Client: My target is a STAS domain-containing protein from bacterium ADurb.Bin236: MRDLKVEAKQADNGIELQLVGELIFSDTKQFMTDIPIRVRDKGPCVILNLDKLKFIDSAGLGSILYVSEALRMQCQSLRIINANNIIKNLLSKIKGVGTFILED

My starting nanobody, numbered sequentially along the chain, is: EVQLVESGGGLVQTGGSLRLSCTASGSLSDFVYMGWYRQVPGTQYELVAGIVSGGLTLYEDSVKGRFTISRDNAKNTLYLQMNSLKPEDTGMYYCAGFNAVTISVSWGQGTQVTVSS

Co-folded model of the target and the binder:
């Protein structure tokens, strides 16, 4: 059963991806492979909207780091918005390597 | 905190090769993402190559075909094989990674690579 859906919408300077469900080990290979391709050439600003993301495991956190670096190589920034408090705290612990911006 | 220690840097002529090693004080298999970064002083860090625990790799365009990242969990070591070196590859090289057991990021102290013309 698929635990993650990714829904795209146009944003002013790029693209916003809403993550729905959970980002866990079983989803991470597809996530890391597909997201850079899906957002390529869609503008300089990529937003991950986590308002409907319920859970992320450690593999999911690693996949966020991978995607942030892949996007940087495509001259795109990664901005993360609307994470719940638990997920926000986890993401704050990984910012030392990643280049993403974590918003409140 | 798990420590990362780099070695293998040095002075090499253009066209030469070096292999960098990064040894972890804990288990390397606990890192779900690791990468090699480089910096010329006064500039921002640049990702050179990355690897995830499932084997997917990522390379900066300027090093594709010349550099290879690999990990050897039995030796608890991350490697960067650097071939066909250019003066532009000169910099301090760091390994870094995200440890999924400790939920923390680790950085090494760096190893200098200098490529002479």
């Amino acid at each position: 059963m698929r635990d993650l859906k990714v829904e795209a919408k146009q944003a002013d300077n790029g693209i916003e991806l809403q993550l729905v469900g959970e980002l866990i080990f079983s989803d991470t290979k597809q996530f890391m492979t597909d997201i850079p391709i899906r957002v390529r050439d869609k503008g300089p600003c990529v937003i991950l909207n986590l308002d409907k993301l319920k859970f992320i495991d450690s593999a999911g956190l690693g996949s966020i780091l991978y995607v942030s670096e892949a996007l940087r190589m495509q001259c795109q920034s990664l901005r993360i918005i609307n994470a719940n408090n638990i997920i926000k705290n986890l993401l704050s612990k990984i910012k030392g390597v990643g280049t993403f911006i974590l918003e409140d | 905190e798990v420590q990362l220690v780099e070695s293998g840097g040095g002075l090499v002529q253009t066209g030469g090769s070096l292999r960098l090693s990064c040894t972890a004080s804990g288990s390397l298999s606990d890192f779900v993402y690791m990468g090699w970064y480089r910096q010329v002083p006064g500039t921002q860090y640049e990702l050179v190559a990355g690897i995830v625990s499932g084997g997917l790799t990522l390379y900066e365009d300027s090093v594709k075909g010349r550099f290879t990242i690999s990990r050897d969990n039995a030796k608890n070591t991350l490697y960067l094989q650097m071939n066909s070196l250019k003066p532009e590859d000169t910099g301090m090289y760091y390994c870094a990674g995200f440890n999924a057991v400790t939920i923390s990021v680790s950085w090494g102290q760096g190893t200098q690579v200098t490529v002479s013309s």

How does it sit?

Consultant: Every structure and binding effect here is a computed prediction, not a measurement. The nanobody lies against a largely helical face. Its CDR2 residues Val52, Leu56 and Leu58 surround target Tyr66, while CDR3's Phe98 meets target Ser58, Leu61, Leu65 and Ile94. Binder Tyr33, Tyr37 and Val105 converge on target Val97.

Client: What comes of substituting leucine 58 to arginine and phenylalanine 98 to leucine?

Consultant: This variant scores far below the start, with no reliable placement. Binder Leu58 normally lies against target Tyr66, Glu69, Ala70 and Met73. Arginine may suit that mostly nonpolar patch poorly, but either substitution could be responsible.

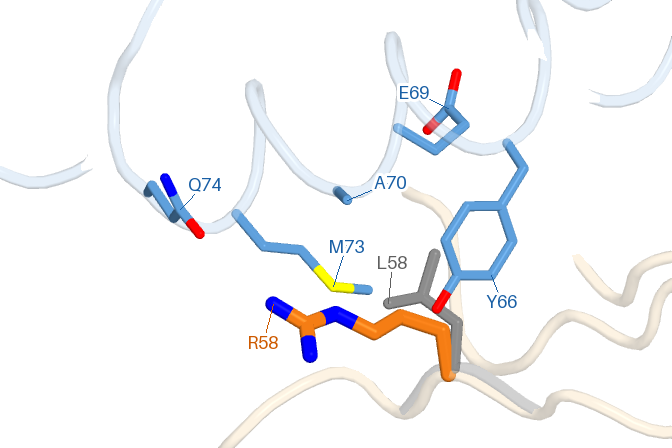
Leucine 58 to arginine, overlaid on the earlier pose near target Tyr66 and Met73, with the old side chain gray, the new orange and target residues blue. Only one of the repeated predictions is pictured each time, with dashes for its possible hydrogen bonds; some don't hold up in repeat predictions, and the text doesn't count them.

Client: And valine 52 to isoleucine with alanine 100 to glycine?

Consultant: The pair is predicted to improve binding and becomes the working design. The larger Ile52 keeps target Met32 and Tyr66 and adds Gly62, while CDR3's position 100 still only grazes target Ser58. Binder Tyr37 also gains a hydrogen bond to target Val97's backbone. Neither substitution can take sole credit.

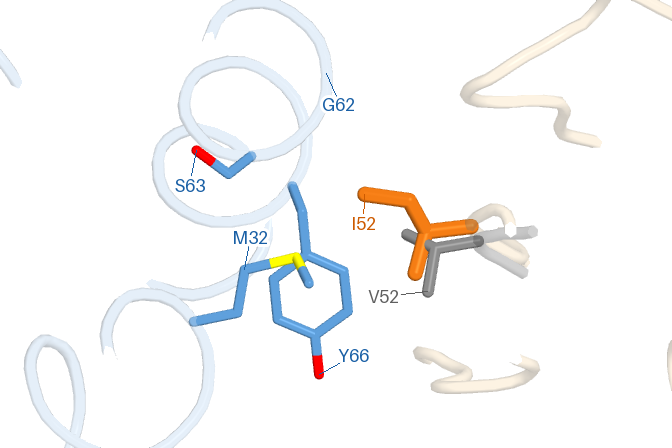
Valine 52 to isoleucine beside target Met32, Gly62 and Tyr66.

Client: What about alanine 96 to aspartate with valine 105 to threonine?

Consultant: They are computed to be highly unfavorable, leaving the pose uncertain. Binder Ala96 skims target Val97, and Val105 rests against target Ile94, Gly96 and Val97. Both substitutions bring polarity to a greasy area, and burying aspartate's charge could be especially costly.

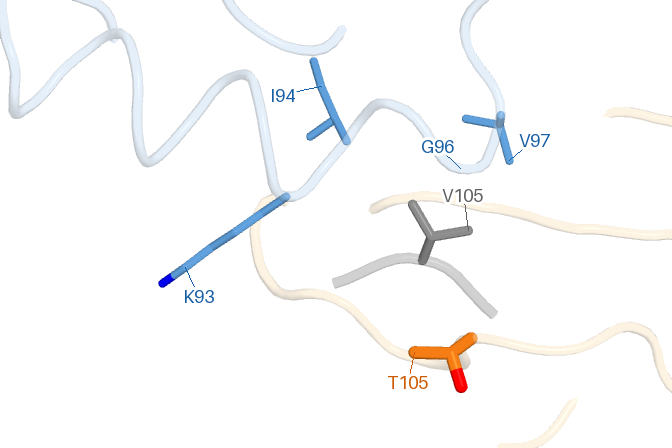
Valine 105 to threonine, overlaid on the earlier pose near target Ile94, Gly96 and Val97.

Client: Suppose I take tyrosine 33 to tryptophan and phenylalanine 98 to tryptophan?

Consultant: Affinity is expected to fall sharply, and no dependable complex emerges. In the working design, CDR1's Tyr33 and CDR3's Phe98 share target Leu65, so larger rings may crowd that spot.

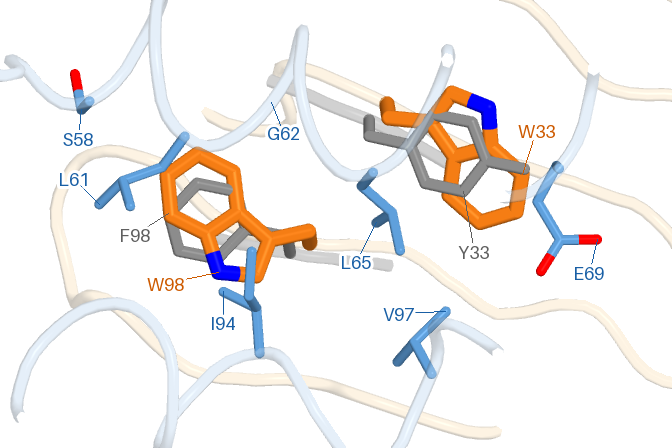
Tyrosine 33 and phenylalanine 98 to tryptophan, with target Leu61, Leu65 and Ile94.

Client: How does leucine 58 to valine fare with valine 105 to glutamate?

Consultant: It is far inferior by the score, and its position is unresolved. Valine may be too short to span target Tyr66 and Met73, while glutamate would bring charge beside target Ile94 and Val97.

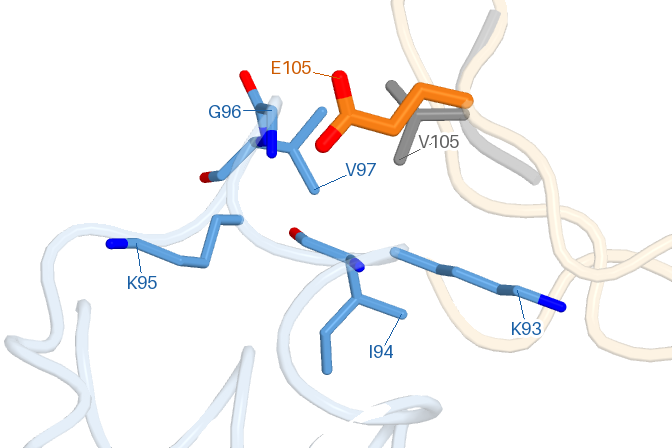
Valine 105 to glutamate, overlaid on the earlier pose near target Ile94 and Val97.

Client: Next is isoleucine 103 to leucine with valine 105 to alanine.

Consultant: That is predicted to impair binding severely. Ala105 keeps target Gly96 but loses Ile94 and Val97, and Leu103 only brushes target Lys93, which isoleucine pressed against. Binder Tyr37's hydrogen bond disappears too. Thinner CDR3 packing is a plausible cause.

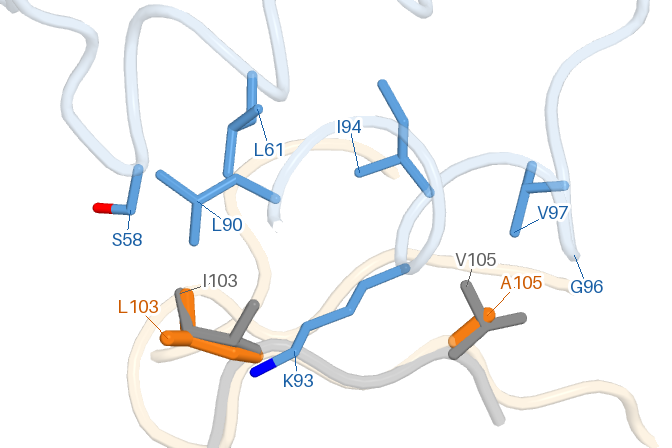
Isoleucine 103 to leucine and valine 105 to alanine, near target Lys93, Ile94 and Val97.

Client: And glycine 100 to arginine with serine 104 to alanine?

Consultant: The variant scores far below the working design and has no trustworthy pose. Binder Gly100 hardly reaches target Ser58, and Ser104 makes no lasting contact, so the contacts don't explain this.

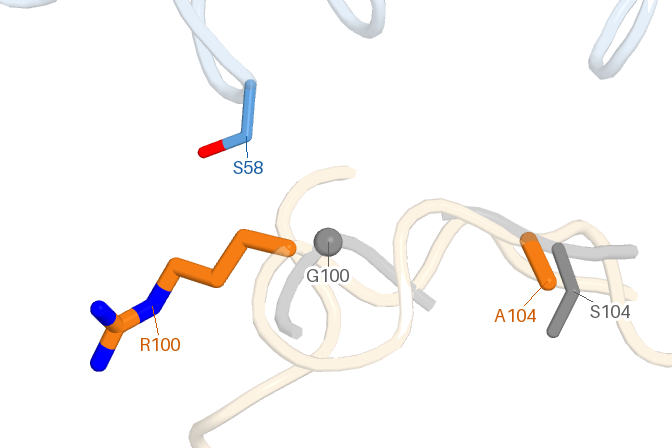
Glycine 100 to arginine and serine 104 to alanine, with target Ser58.

Client: What does leucine 56 to phenylalanine do alongside valine 105 to leucine?

Consultant: Together they are expected to reduce affinity greatly. Phe56 retains target Met32 and Tyr66, but Leu105 holds only target Val97, giving up Ile94 and Gly96. Binder Trp107 also loses target Val97. Leucine's longer shape may fit badly here, though it isn't isolated.

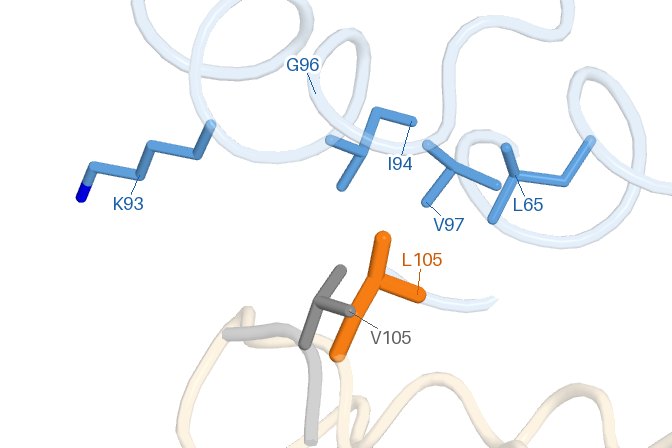
Valine 105 to leucine near target Ile94, Gly96 and Val97.

Client: And phenylalanine 98 to leucine alone?

Consultant: It is inferior by the score, so Phe98 stays. Leucine still meets target Leu61, Leu65 and Ile94 but misses Gly62, and binder Val105 loses target Gly96. In these surroundings, the smaller side chain may fill the space less well.

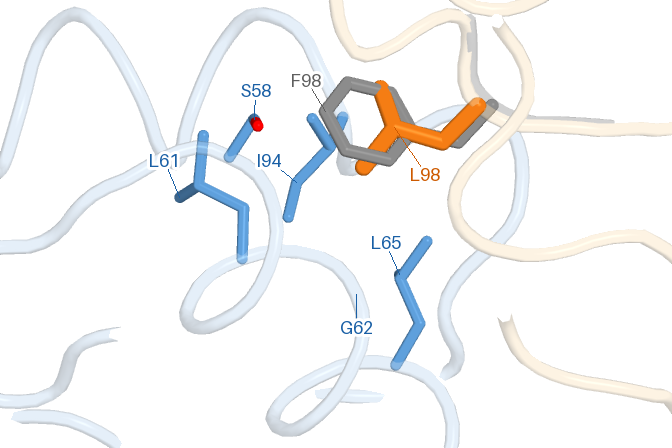
Phenylalanine 98 to leucine among target Leu61, Gly62, Leu65 and Ile94.

Client: What about threonine 57 to methionine with glycine 97 to aspartate?

Consultant: The combination is computed to be very unfavorable, with no settled placement. Binder Thr57 lightly touches target Tyr66, as binder Gly97 does target Val97. Such faint contacts explain little, although aspartate might disturb the base of CDR3.

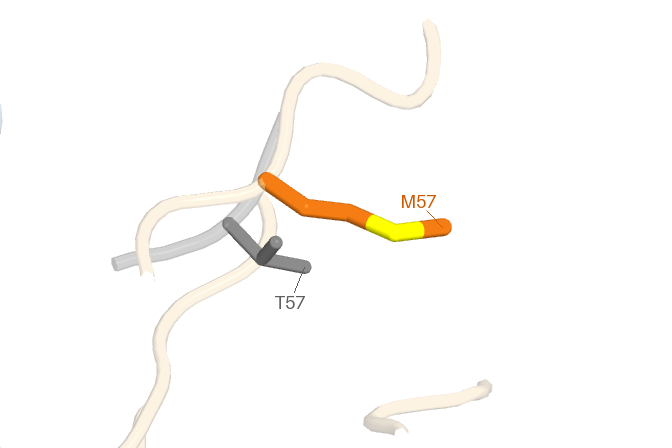
Threonine 57 to methionine, with no target residue close enough to draw.

Client: How about just leucine 58 to phenylalanine?

Consultant: Predicted binding is badly impaired, and the pose becomes unreliable. Phenylalanine is hydrophobic too, so the patch around target Tyr66, Ala70 and Met73 seems to need leucine's shape as well as its greasiness.

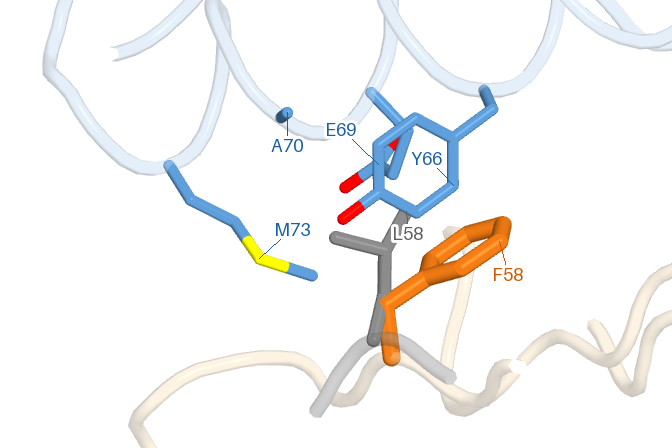
Leucine 58 to phenylalanine beside target Tyr66, Glu69, Ala70 and Met73.

Client: And valine 32 to leucine with leucine 56 to isoleucine?

Consultant: These score far below the working design, without a credible complex. Binder Val32 ordinarily meets target Ser58, and Leu56 meets target Met32 and Tyr66. Both substitutions stay nonpolar, which suggests that shape matters at one or both positions.

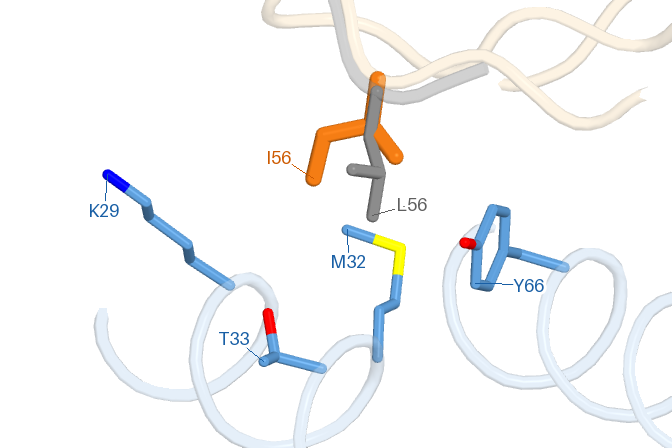
Leucine 56 to isoleucine near target Met32, Thr33 and Tyr66.

Client: What happens with valine 105 to threonine by itself?

Consultant: It is expected to enhance affinity, and this becomes the working design. Threonine has valine's branched shape and keeps target Ile94 and Val97, though not Gly96. Binder Tyr33 gains target Val97, and Tyr37's hydrogen bond moves to target Glu69. Those shifts may contribute. The result also implicates Asp96 in the earlier pairing.

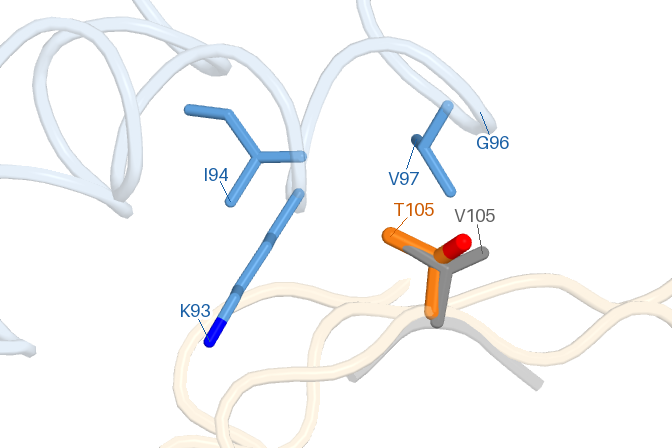
Valine 105 to threonine beside target Ile94, Gly96 and Val97.

Client: And phenylalanine 98 to tryptophan alone?

Consultant: That is far inferior by the score, with no convincing pose. The space bounded by target Leu61, Gly62, Leu65 and Ile94 probably cannot accommodate the double ring.

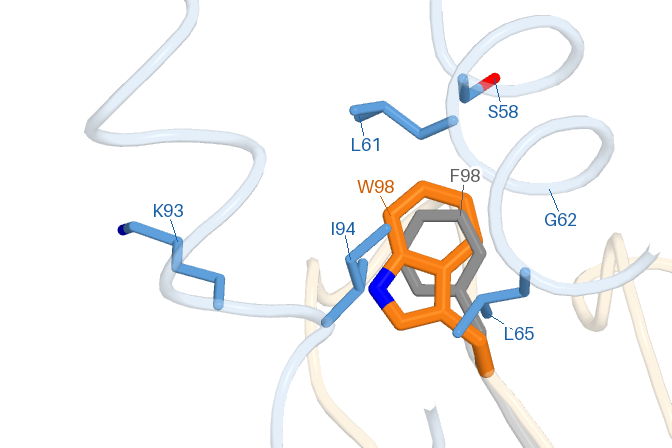
Phenylalanine 98 to tryptophan with target Leu61, Gly62, Leu65 and Ile94.

Client: What of isoleucine 52 to valine with phenylalanine 98 to leucine?

Consultant: This variant scores above the working design and replaces it. Both side chains give up target Gly62 but keep their other partners. Binder Ile103 gains target Leu61, and Tyr37 and Trp107 gain packing against target Val97, although the hydrogen bond to target Glu69 goes. Leu98 was unfavorable alongside Ile52 and Val105, so its value appears to depend on the rest of the binder.

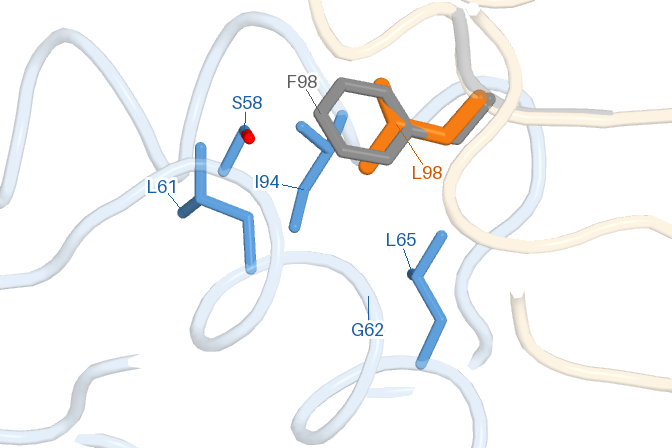
Phenylalanine 98 to leucine near target Leu61, Leu65 and Ile94.

Client: And tyrosine 33 to valine with valine 52 to histidine?

Consultant: They are predicted to impair binding heavily. His52 reaches new partners and hydrogen-bonds to target Ala59's backbone, but both positions abandon target Tyr66. Val33 also loses target Val97, as does binder Trp107, whose hydrogen bond to target Gly96 breaks. The new contacts apparently cannot compensate.

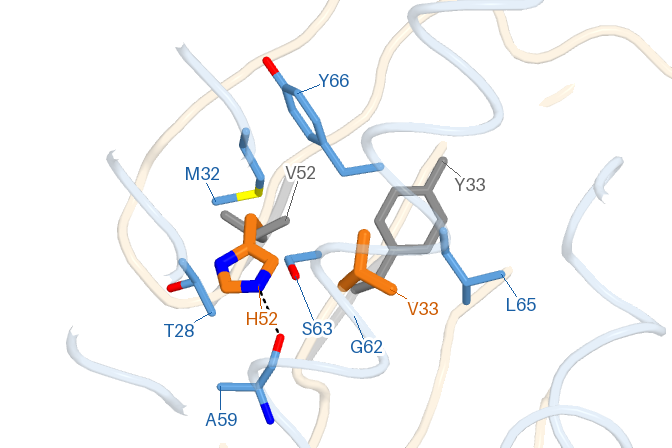
Tyrosine 33 to valine and valine 52 to histidine, near target Ala59, Gly62, Leu65 and Tyr66.

Client: What about tyrosine 33 to phenylalanine with leucine 58 to lysine?

Consultant: The computed effect is strongly unfavorable, and the placement is doubtful. Binder Tyr33, which touches target Leu65, Tyr66 and Val97, loses its hydroxyl, while lysine brings charge to Leu58's mostly nonpolar patch. Either could matter.

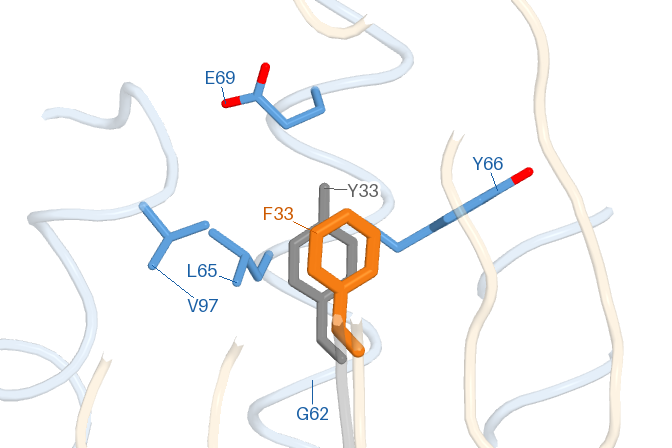
Tyrosine 33 to phenylalanine with target Leu65, Tyr66 and Val97.

Client: Which design is best overall?

Consultant: The one carrying phenylalanine 98 to leucine, alanine 100 to glycine and valine 105 to threonine, with Val52 restored. It scores far above the start and has a confidently predicted interface: EVQLVESGGGLVQTGGSLRLSCTASGSLSDFVYMGWYRQVPGTQYELVAGIVSGGLTLYEDSVKGRFTISRDNAKNTLYLQMNSLKPEDTGMYYCAGLNGVTISTSWGQGTQVTVSS

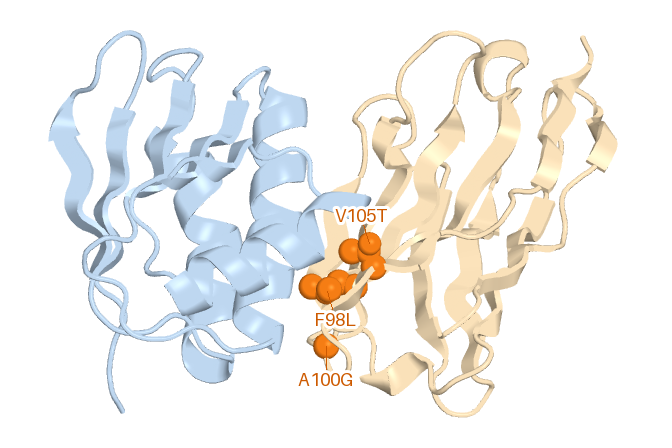
The final complex, target pale blue and binder pale orange, with side chains that differ from the start as orange spheres.

Client: So what does this target want from a binder?

Consultant: The predictions favor closely fitted, mostly nonpolar side chains. Around target Tyr66, that means binder Val52, Leu56 and Leu58, the last also covering target Ala70 and Met73. Every variant replacing Leu58 scores far lower. Binder Tyr33 spans target Leu65, Tyr66 and Val97.

Against target Leu61, Leu65 and Ile94, binder position 98 suits leucine or phenylalanine, depending on context, with Ile103 nearby. Position 105 favors a small branched residue, preferably threonine, against target Ile94 and Val97. Polar links complete the modelled interface: binder Glu60 forms a salt bridge with target Arg72, Thr57's backbone hydrogen-bonds to target Tyr66, and Trp107 hydrogen-bonds to target Gly96's backbone.

The predictions argue against tryptophan at binder position 98 and phenylalanine at 58. They also discourage shrinking or lengthening 105 and adding charge beside the nonpolar patches, though that evidence comes from paired substitutions.